Interviewer: What surface does this nanobody cover?

Designer: It covers a mostly loop stretch near the N-terminus of a cupin type-2 domain-containing protein from a Thermoprotei archaeon, along with nearby strand residues and a patch near the C-terminus. All structures and binding effects here are computed, not measured.

Interviewer: The target sequence is: MCRGCLDLVVIIEPGDAEWVVVNEKVRRKVFSSGNLMFVIYDLDPGAEVPLHQHPEEQAGFIVKGEVEIYTDTTRRVLKEGSWYHFEPNEPHGGRVVGSQKALVVDVFTPPKKEFLEPSRK

The starting nanobody is: EVQLVESGGGLVRAGGSLRLSCAASLRTSSLIIPQMGWFRQDPGKEREFVAAINWSSGITSYPDSVKGRFTISKDNARNAVYLQMNNLKPEDTAVYYCAVLVFNRRTGVLYKYWGQGTQVTVSS

Modelled complex:
């Protein structure tokens, strides 16, 4: 019947995951289970994730604020309520526009190994 | 990172009772336990869910096969769970495994750990 899983929903409360400082303008929280990774980004005005790529498929959602999303050839300002999607290895980046903080949720499949490797010792 | 110590198994006659214990040792302060539970397994069969408890809420869950006879409880201070097994039947004979979900607050990773198993044998 249950294939080795516990028969209750897994609940992680807002305060359970810690904010990890990425740099002066960027903090993130991670929740990763199985084939999914969720990352919540807390982004100050002027925060930027430079153009990069990775093998993991990524989608995202703008919870608050405005973020310019860009690729090699395209730039577009997205407002809160907008979704975006990047194919595996599709080059992309983004930056917070205006004077307001942004809050963004990204989902990766499979989980990004970089975010899982901070300690194995 | 996580050590589980199970105890309390043994041989008991049908209609008797046993109490299993499982204590978790968390090696770093970044680890928390969202949920603990018990599974059991007969040789040659798949593991069967027996009981679970949500750590923060205390909500419990049981399959119909043990409901009313088995009770899971927890001890926050010891990071431990107990399985009280009453009115035991020969069909309850199995190796019982503690299962622990552990969340790393810093990395966001959820892990599952299994105990080594403890034998419960119910004789008619």
């Amino acid at each position: 019947m249950c294939r080795g899983c516990l028969d209750l929903v897994v609940i992680i409360e807002p305060g359970d995951a810690e904010w990890v400082v990425v740099n002066e303008k960027v903090r993130r929280k991670v929740f990763s289970s199985g084939n999914l990774m969720f990352v919540i980004y807390d982004l100050d005005p002027g925060a930027e994730v430079p153009l990069h790529q990775h093998p993991e498929e990524q989608a995202g959602f703008i919870v608050k604020g405005e973020v310019e999303i860009y690729t090699d050839t395209t730039r577009r300002v997205l407002k809160e309520g907008s979704w975006y999607h990047f194919e595996p290895n599709e080059p992309h980046g983004g930056r917070v526009v205006g004077s307001q903080k942004a809050l963004v949720v990204d989902v990766f499949t499979p989980p990004k190994k970089e975010f899982l490797e901070p300690s194995r010792k | 990172e996580v050590q589980l110590v199970e105890s309390g198994g043994g041989l008991v006659r049908a209609g008797g009772s046993l109490r299993l214990s499982c204590a978790a040792s968390l090696r770093t302060s970044s680890l928390i336990i969202p949920q603990m539970g018990w599974f059991r397994q007969d040789p040659g069969k798949e593991r069967e869910f027996v009981a679970a408890i949500n750590w923060s809420s205390g909500i419990t869950s049981y399959p119909d096969s043990v409901k009313g006879r088995f009770t899971i409880s927890k001890d926050n201070a010891r990071n431990a769970v107990y399985l009280q097994m009453n009115n035991l039947k020969p069909e309850d004979t199995a190796v019982y495994y503690c299962a622990v979900l552990v969340f790393n607050r810093r990395t966001g990773v959820l892990y599952k750990y299994w105990g080594q198993g403890t034998q419960v044998t119910v004789s008619s």

Both are numbered sequentially, without an antibody scheme, and every substitution is in the binder. The baseline is the best design so far. What does Arg106Ile in CDR3 do?

Designer: It is predicted to be neutral, so the baseline stays. Arginine only grazes target Glu18 and Val20, while isoleucine rests against Glu18, apparently an even trade.

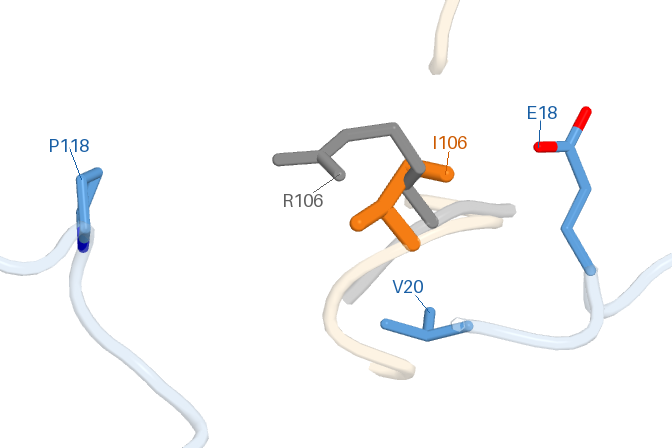
Arg106Ile near target Glu18, Val20 and Pro118, with the old side chain gray, the new one orange and target residues blue. Dashes in these pictures mark polar contacts in a single prediction; only those that persist from model to model count as bonds in the text.

Interviewer: How about Pro34Ile in CDR1 with Ser56Lys in CDR2?

Designer: Predicted binding is stronger, and both enter the baseline. Ile34 lies against target Ile12, as proline does. Ser56 hardly reaches target Glu13, but the longer, positive lysine forms salt bridges with Glu13 and Asp16. Elsewhere, binder Arg106 gains a salt bridge to target Glu18, and binder Leu110 loses its backbone hydrogen bond to target Ser32. Neither substitution can be credited alone.

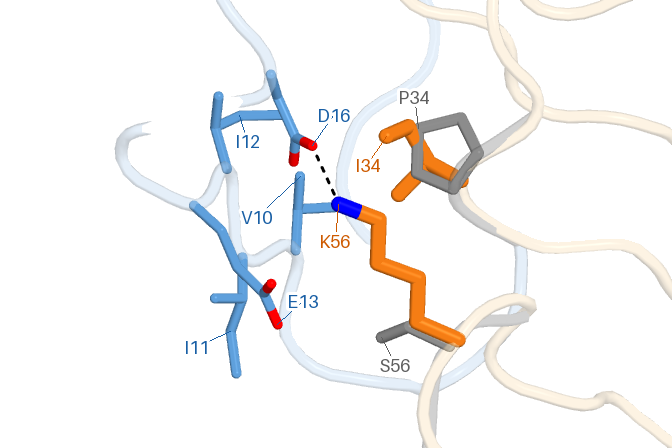
Pro34Ile and Ser56Lys beside target Ile12, Glu13 and Asp16.

Interviewer: And Lys112Met in CDR3?

Designer: It is predicted to boost binding and is carried forward. Lysine only brushes target Cys5, whereas methionine packs against Leu6. A flexible, nonpolar side chain probably suits that leucine better than a charged one.

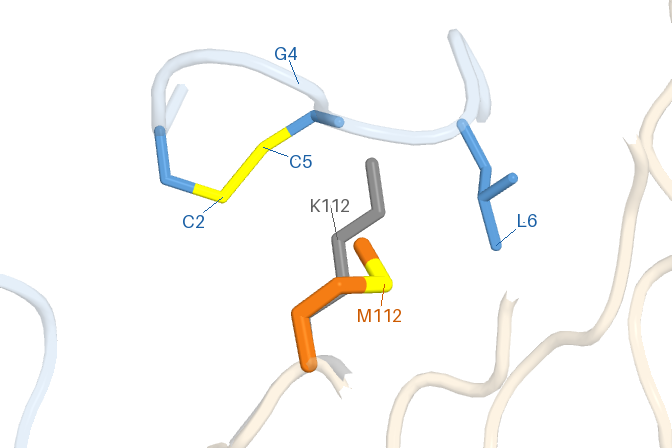
Lys112Met with target Gly4, Cys5 and Leu6.

Interviewer: What happens with Ile32Asn in CDR1 plus Ser61His in CDR2?

Designer: This mutant underperforms badly in silico. Asn32 gives up isoleucine's packing against target Asp16. His61, like serine, hydrogen-bonds to target Asp7 and touches Leu8, and it adds packing against Asp7. Binder Arg105 also loses its hydrogen bonds to the target backbone at Gly15 and Asp16. The losses around Asp16 may be responsible, but the substitutions cannot be separated.

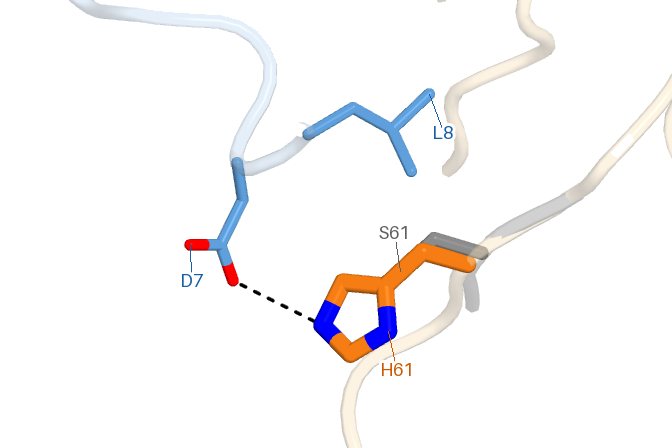
Ser61His next to target Asp7 and Leu8.

Interviewer: What about Arg106Val?

Designer: Predicted binding is essentially unchanged, and arginine stays. Valine gives up the salt bridge to target Glu18 and merely skims Glu18, Val20 and Val30, so that bridge seems dispensable.

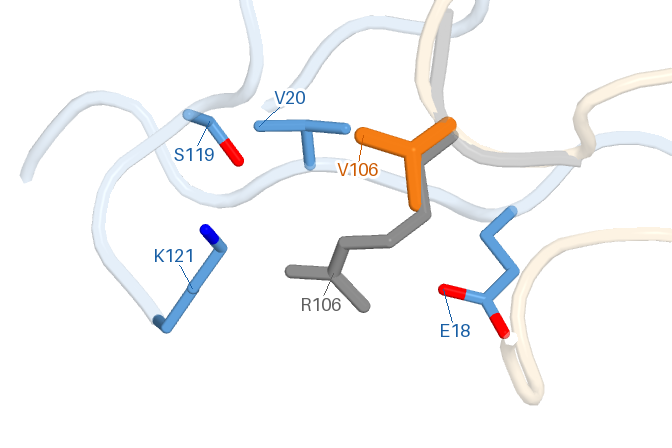
Arg106Val near target Glu18 and Val20.

Interviewer: And Lys56Asn?

Designer: It is predicted to be neutral, so lysine remains. Asparagine replaces the salt bridges to target Glu13 and Asp16 with a hydrogen bond and packing at Glu13. An uncharged polar contact appears sufficient here.

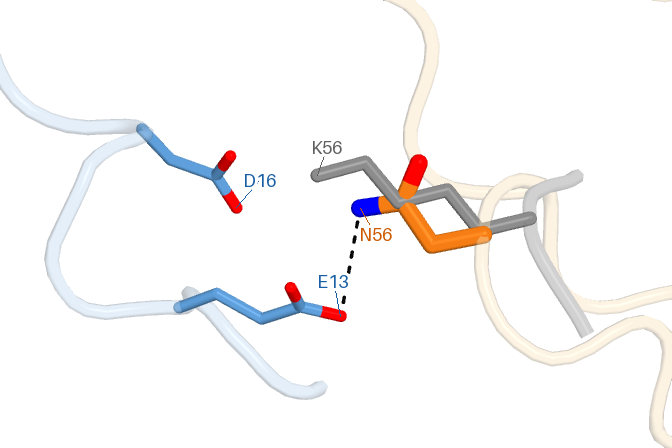
Lys56Asn with target Glu13 and Asp16.

Interviewer: How does Arg105His in CDR3 fare?

Designer: It is predicted to diminish binding. Histidine keeps the backbone pairing with target Glu18 and packs against Ala17. However, the Glu18 salt bridge becomes a hydrogen bond, and the bonds to the Gly15 and Asp16 backbone vanish. Histidine probably lacks the reach of arginine's hydrogen-bond donors.

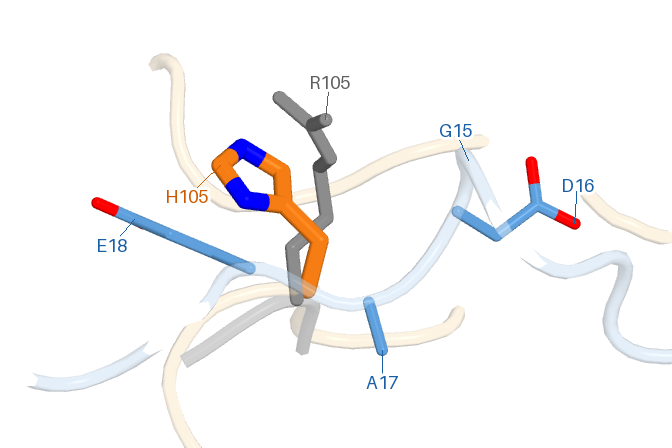
Arg105His along target Gly15 to Glu18.

Interviewer: What about Leu101Phe, also in CDR3?

Designer: Predicted binding is weaker. Leucine sits against target Val10, while phenylalanine contacts Leu6 instead, and binder Met112 loses its own contact with Leu6. Binder Ser61 also loses its bond to the target Asp7 backbone. The ring may compete for a site that is already filled.

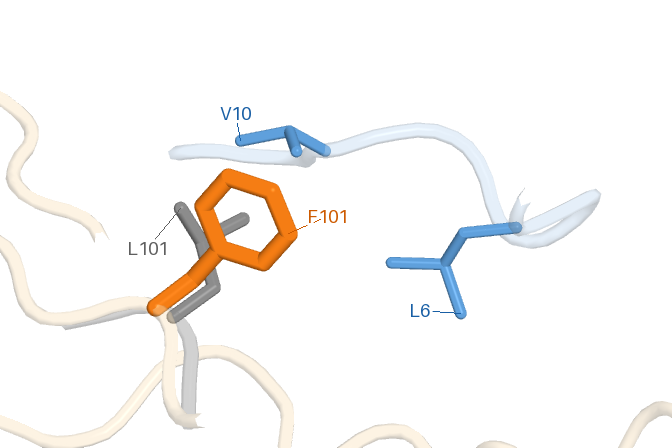
Leu101Phe with target Leu6 and Val10.

Interviewer: And Gly108Leu in the same loop?

Designer: It is predicted to destabilize the complex severely. Glycine pairs backbone to backbone with target Ser32. The mutant has no reliably modelled pose, so its contacts are unknown, but glycine's flexibility may be what permits that pairing.

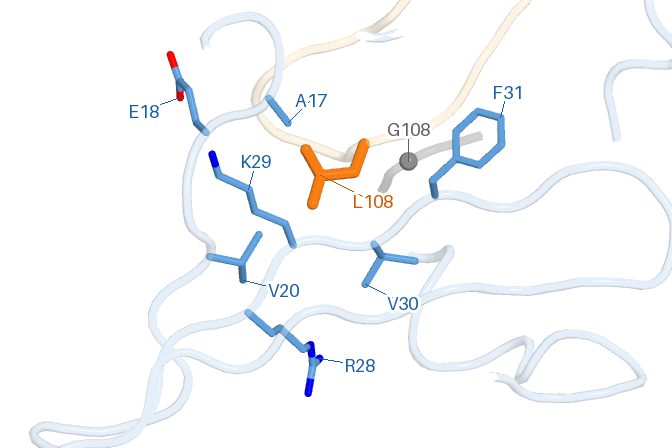
Gly108Leu with target Val20, Val30 and Phe31.

Interviewer: What does Ile53Val in CDR2 do?

Designer: It matches the baseline in silico and is not adopted. Either side chain makes only glancing contact with target Leu8, so the missing methyl group probably matters little.

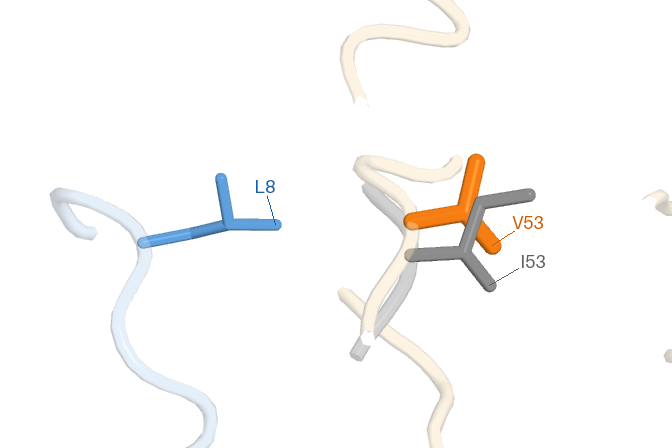
Ile53Val near target Leu8.

Interviewer: How about Phe103Asn with Gly108His, both in CDR3?

Designer: The pair is predicted to be deleterious. Phenylalanine nestles among target Ile12, Asp16, Ala17 and Phe31, while asparagine offers just a hydrogen bond to the Asp16 backbone. His108 loses the pairing with target Ser32, but packs against Ala17, Val20, Lys29 and Val30 and bonds to the Glu18 and Val30 backbone. Binder Arg105 loses its bonds to target Gly15 and Asp16. A large residue can therefore fit at 108 in this mutant, though its contacts apparently do not repay the losses.

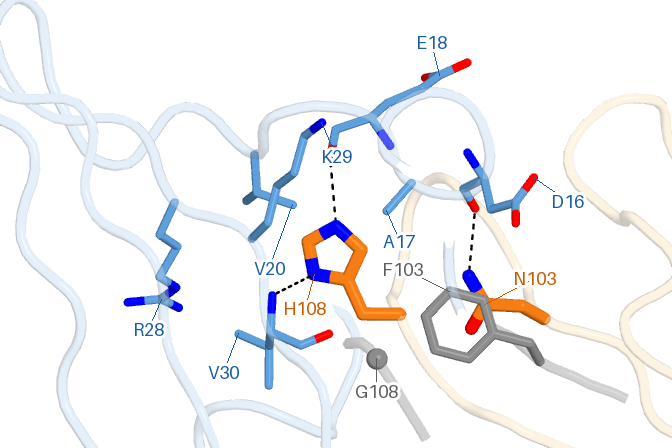
Phe103Asn and Gly108His with target Asp16, Ala17, Glu18 and Val30.

Interviewer: And Gly37Tyr in CDR1 together with Arg105Lys?

Designer: That mutant underperforms in silico. Position 37 stays marginal, with glycine grazing target Leu6 and tyrosine grazing Val10. Lysine keeps the salt bridge and backbone pairing with target Glu18 but, like histidine, misses the Gly15 and Asp16 backbone. The binder also shifts, losing contacts at target Leu6 and Val9. Charge alone may not replace arginine, although tyrosine could share the blame.

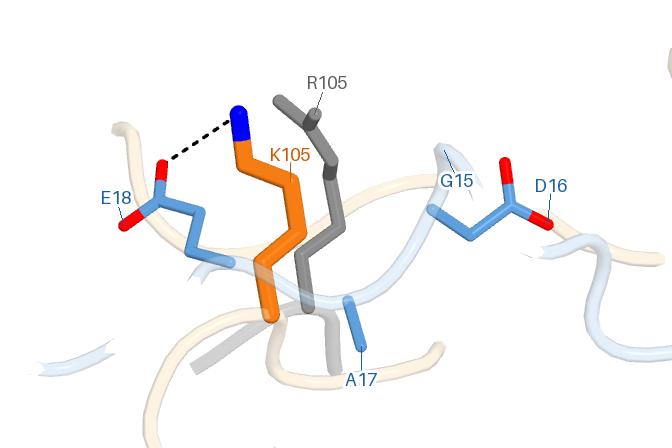
Arg105Lys beside target Gly15 to Glu18.

Interviewer: What about Ala52Tyr in CDR2?

Designer: It is predicted to destabilize the complex. Alanine touches target Leu6 and Leu8, tyrosine only Leu8. Binder Gln35 loses its hold on target Leu8, and framework Phe49 loses contact with target Asp7, suggesting that the added bulk disturbs its neighbours.

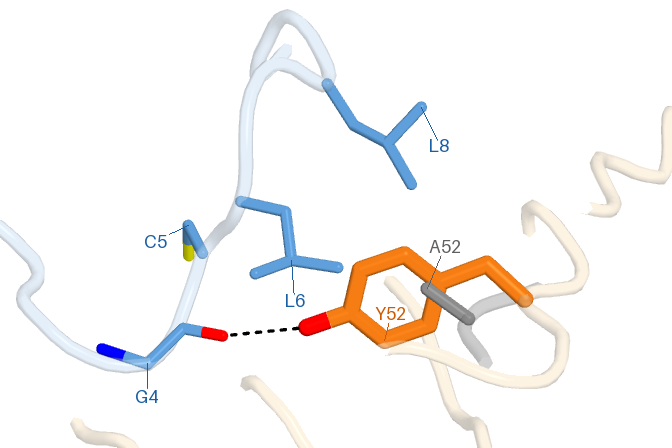
Ala52Tyr near target Leu6 and Leu8.

Interviewer: And Ala52Arg combined with Leu110Val in CDR3?

Designer: Predicted binding is far weaker. Arginine, like tyrosine, keeps target Leu8 but loses Leu6. Leu110 spans target Val10 and Phe31, whereas the shorter valine reaches only Phe31. The pose moves, and binder Phe39 and Phe49 come off target Leu6. Either substitution could contribute to this erosion of hydrophobic packing.

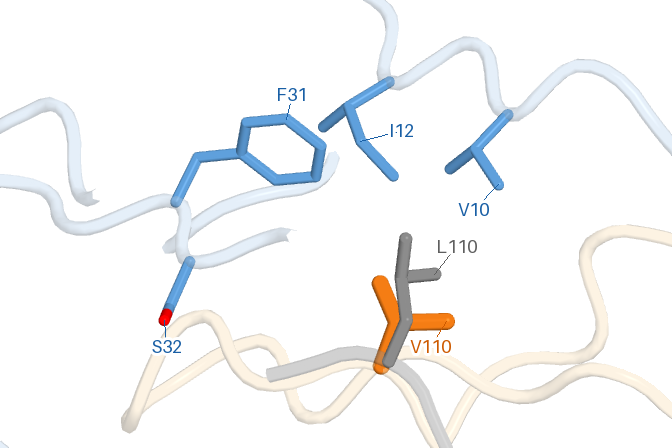
Leu110Val with target Val10 and Phe31.

Interviewer: How does Asn104His in CDR3 fare?

Designer: It outperforms the baseline in silico and is kept. Asparagine has no consistent target contact, and histidine only just reaches target Pro118. Binder Arg106 gains packing against target Glu18, while binder Val109 loses it against target Leu116. These small changes do not clearly explain the gain.

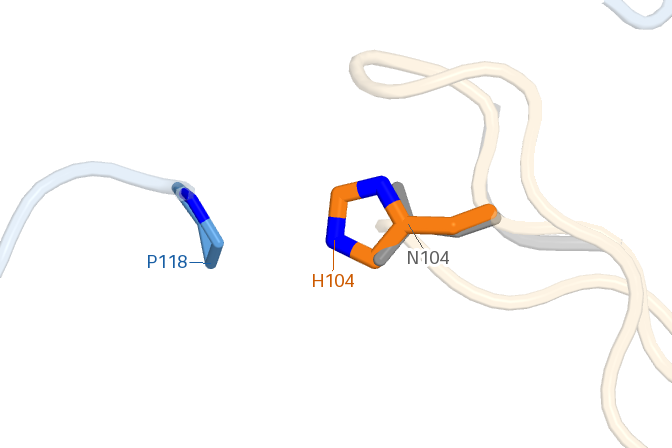
Asn104His near target Pro118.

Interviewer: What about Arg105Trp with Gly108Ser?

Designer: Together they are predicted to diminish binding sharply. In the baseline, Arg105 bonds to the target backbone at Gly15, Asp16 and Glu18, and Gly108 does so at Ser32. No dependable pose emerges for the mutant, so disruption of those bonds is only a plausible explanation.

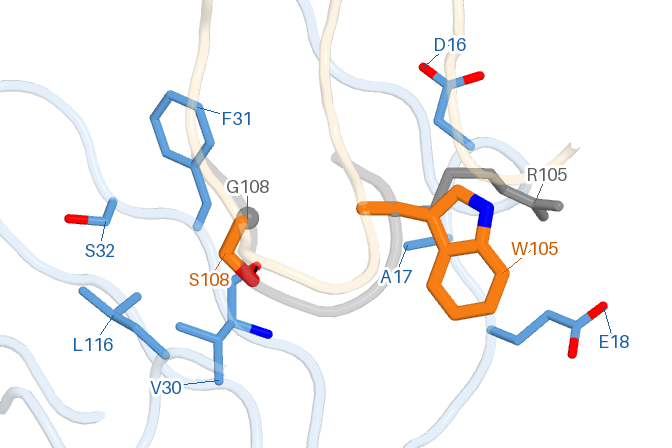
Arg105Trp and Gly108Ser with target Asp16, Glu18 and Ser32.

Interviewer: And Gln35Phe in CDR1?

Designer: It is predicted to be deleterious. Glutamine packs against target Leu6 and Leu8 and hydrogen-bonds to the backbone of Leu8 and Val9. Phenylalanine touches Leu8 and Val9, but its ring cannot make those bonds, and binder Phe39 and Ala52 lose contact with target Leu6. Even this hydrophobic stretch seems to need a polar partner for its backbone.

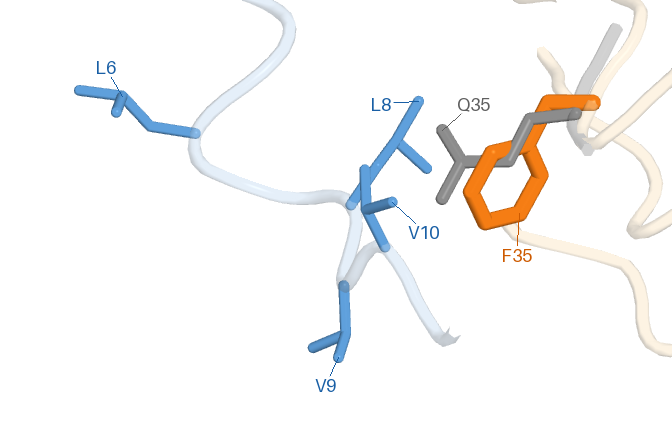
Gln35Phe along target Leu6, Leu8, Val9 and Val10.

Interviewer: What does Lys56Asn do now that the baseline has His104?

Designer: Predicted binding again holds level, and lysine stays. A hydrogen bond to target Glu13 replaces the salt bridges to Glu13 and Asp16, further suggesting that the charge is optional.

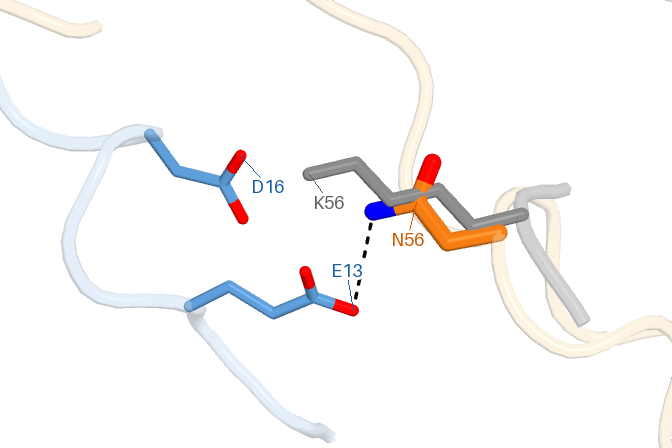
Lys56Asn beside target Glu13 and Asp16.

Interviewer: Which design is best overall?

Designer: The one carrying Pro34Ile, Ser56Lys, Asn104His and Lys112Met. Its predicted binding is far stronger than the starting nanobody's, with moderate confidence in the modelled interface. Its sequence is: EVQLVESGGGLVRAGGSLRLSCAASLRTSSLIIIQMGWFRQDPGKEREFVAAINWKSGITSYPDSVKGRFTISKDNARNAVYLQMNNLKPEDTAVYYCAVLVFHRRTGVLYMYWGQGTQVTVSS

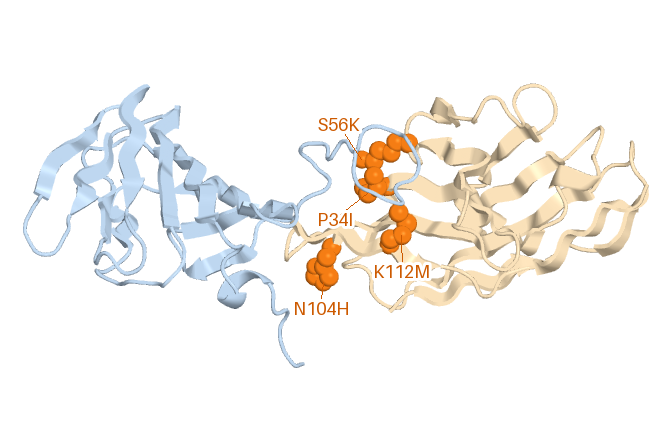
The final complex, with the target pale blue, the binder pale orange and side chains that differ from the start as orange spheres.

Interviewer: So what does this target want from a binder?

Designer: The predictions favor nonpolar cover for target Leu6, Leu8, Val10, Ile12 and Phe31. On the binder, that means a small Ala52, aliphatic Leu101 and flexible Met112, alongside Ile34, Leu110 and aromatic Phe39, Phe49 and Phe103. They also favor hydrogen bonds to the target backbone, from Gln35's amide, Arg105's long side chain and Gly108's main chain.

Binder position 56 accepts lysine or asparagine, 53 and 106 tolerate the aliphatic replacements tried, and histidine is preferred at 104 for unclear reasons. The predictions argue against bulk at 52, phenylalanine at 35 or 101, and replacing Arg105 or Gly108. Changes at 32, 37, 61, 103 and 110 also warrant caution, although that evidence comes only from paired substitutions.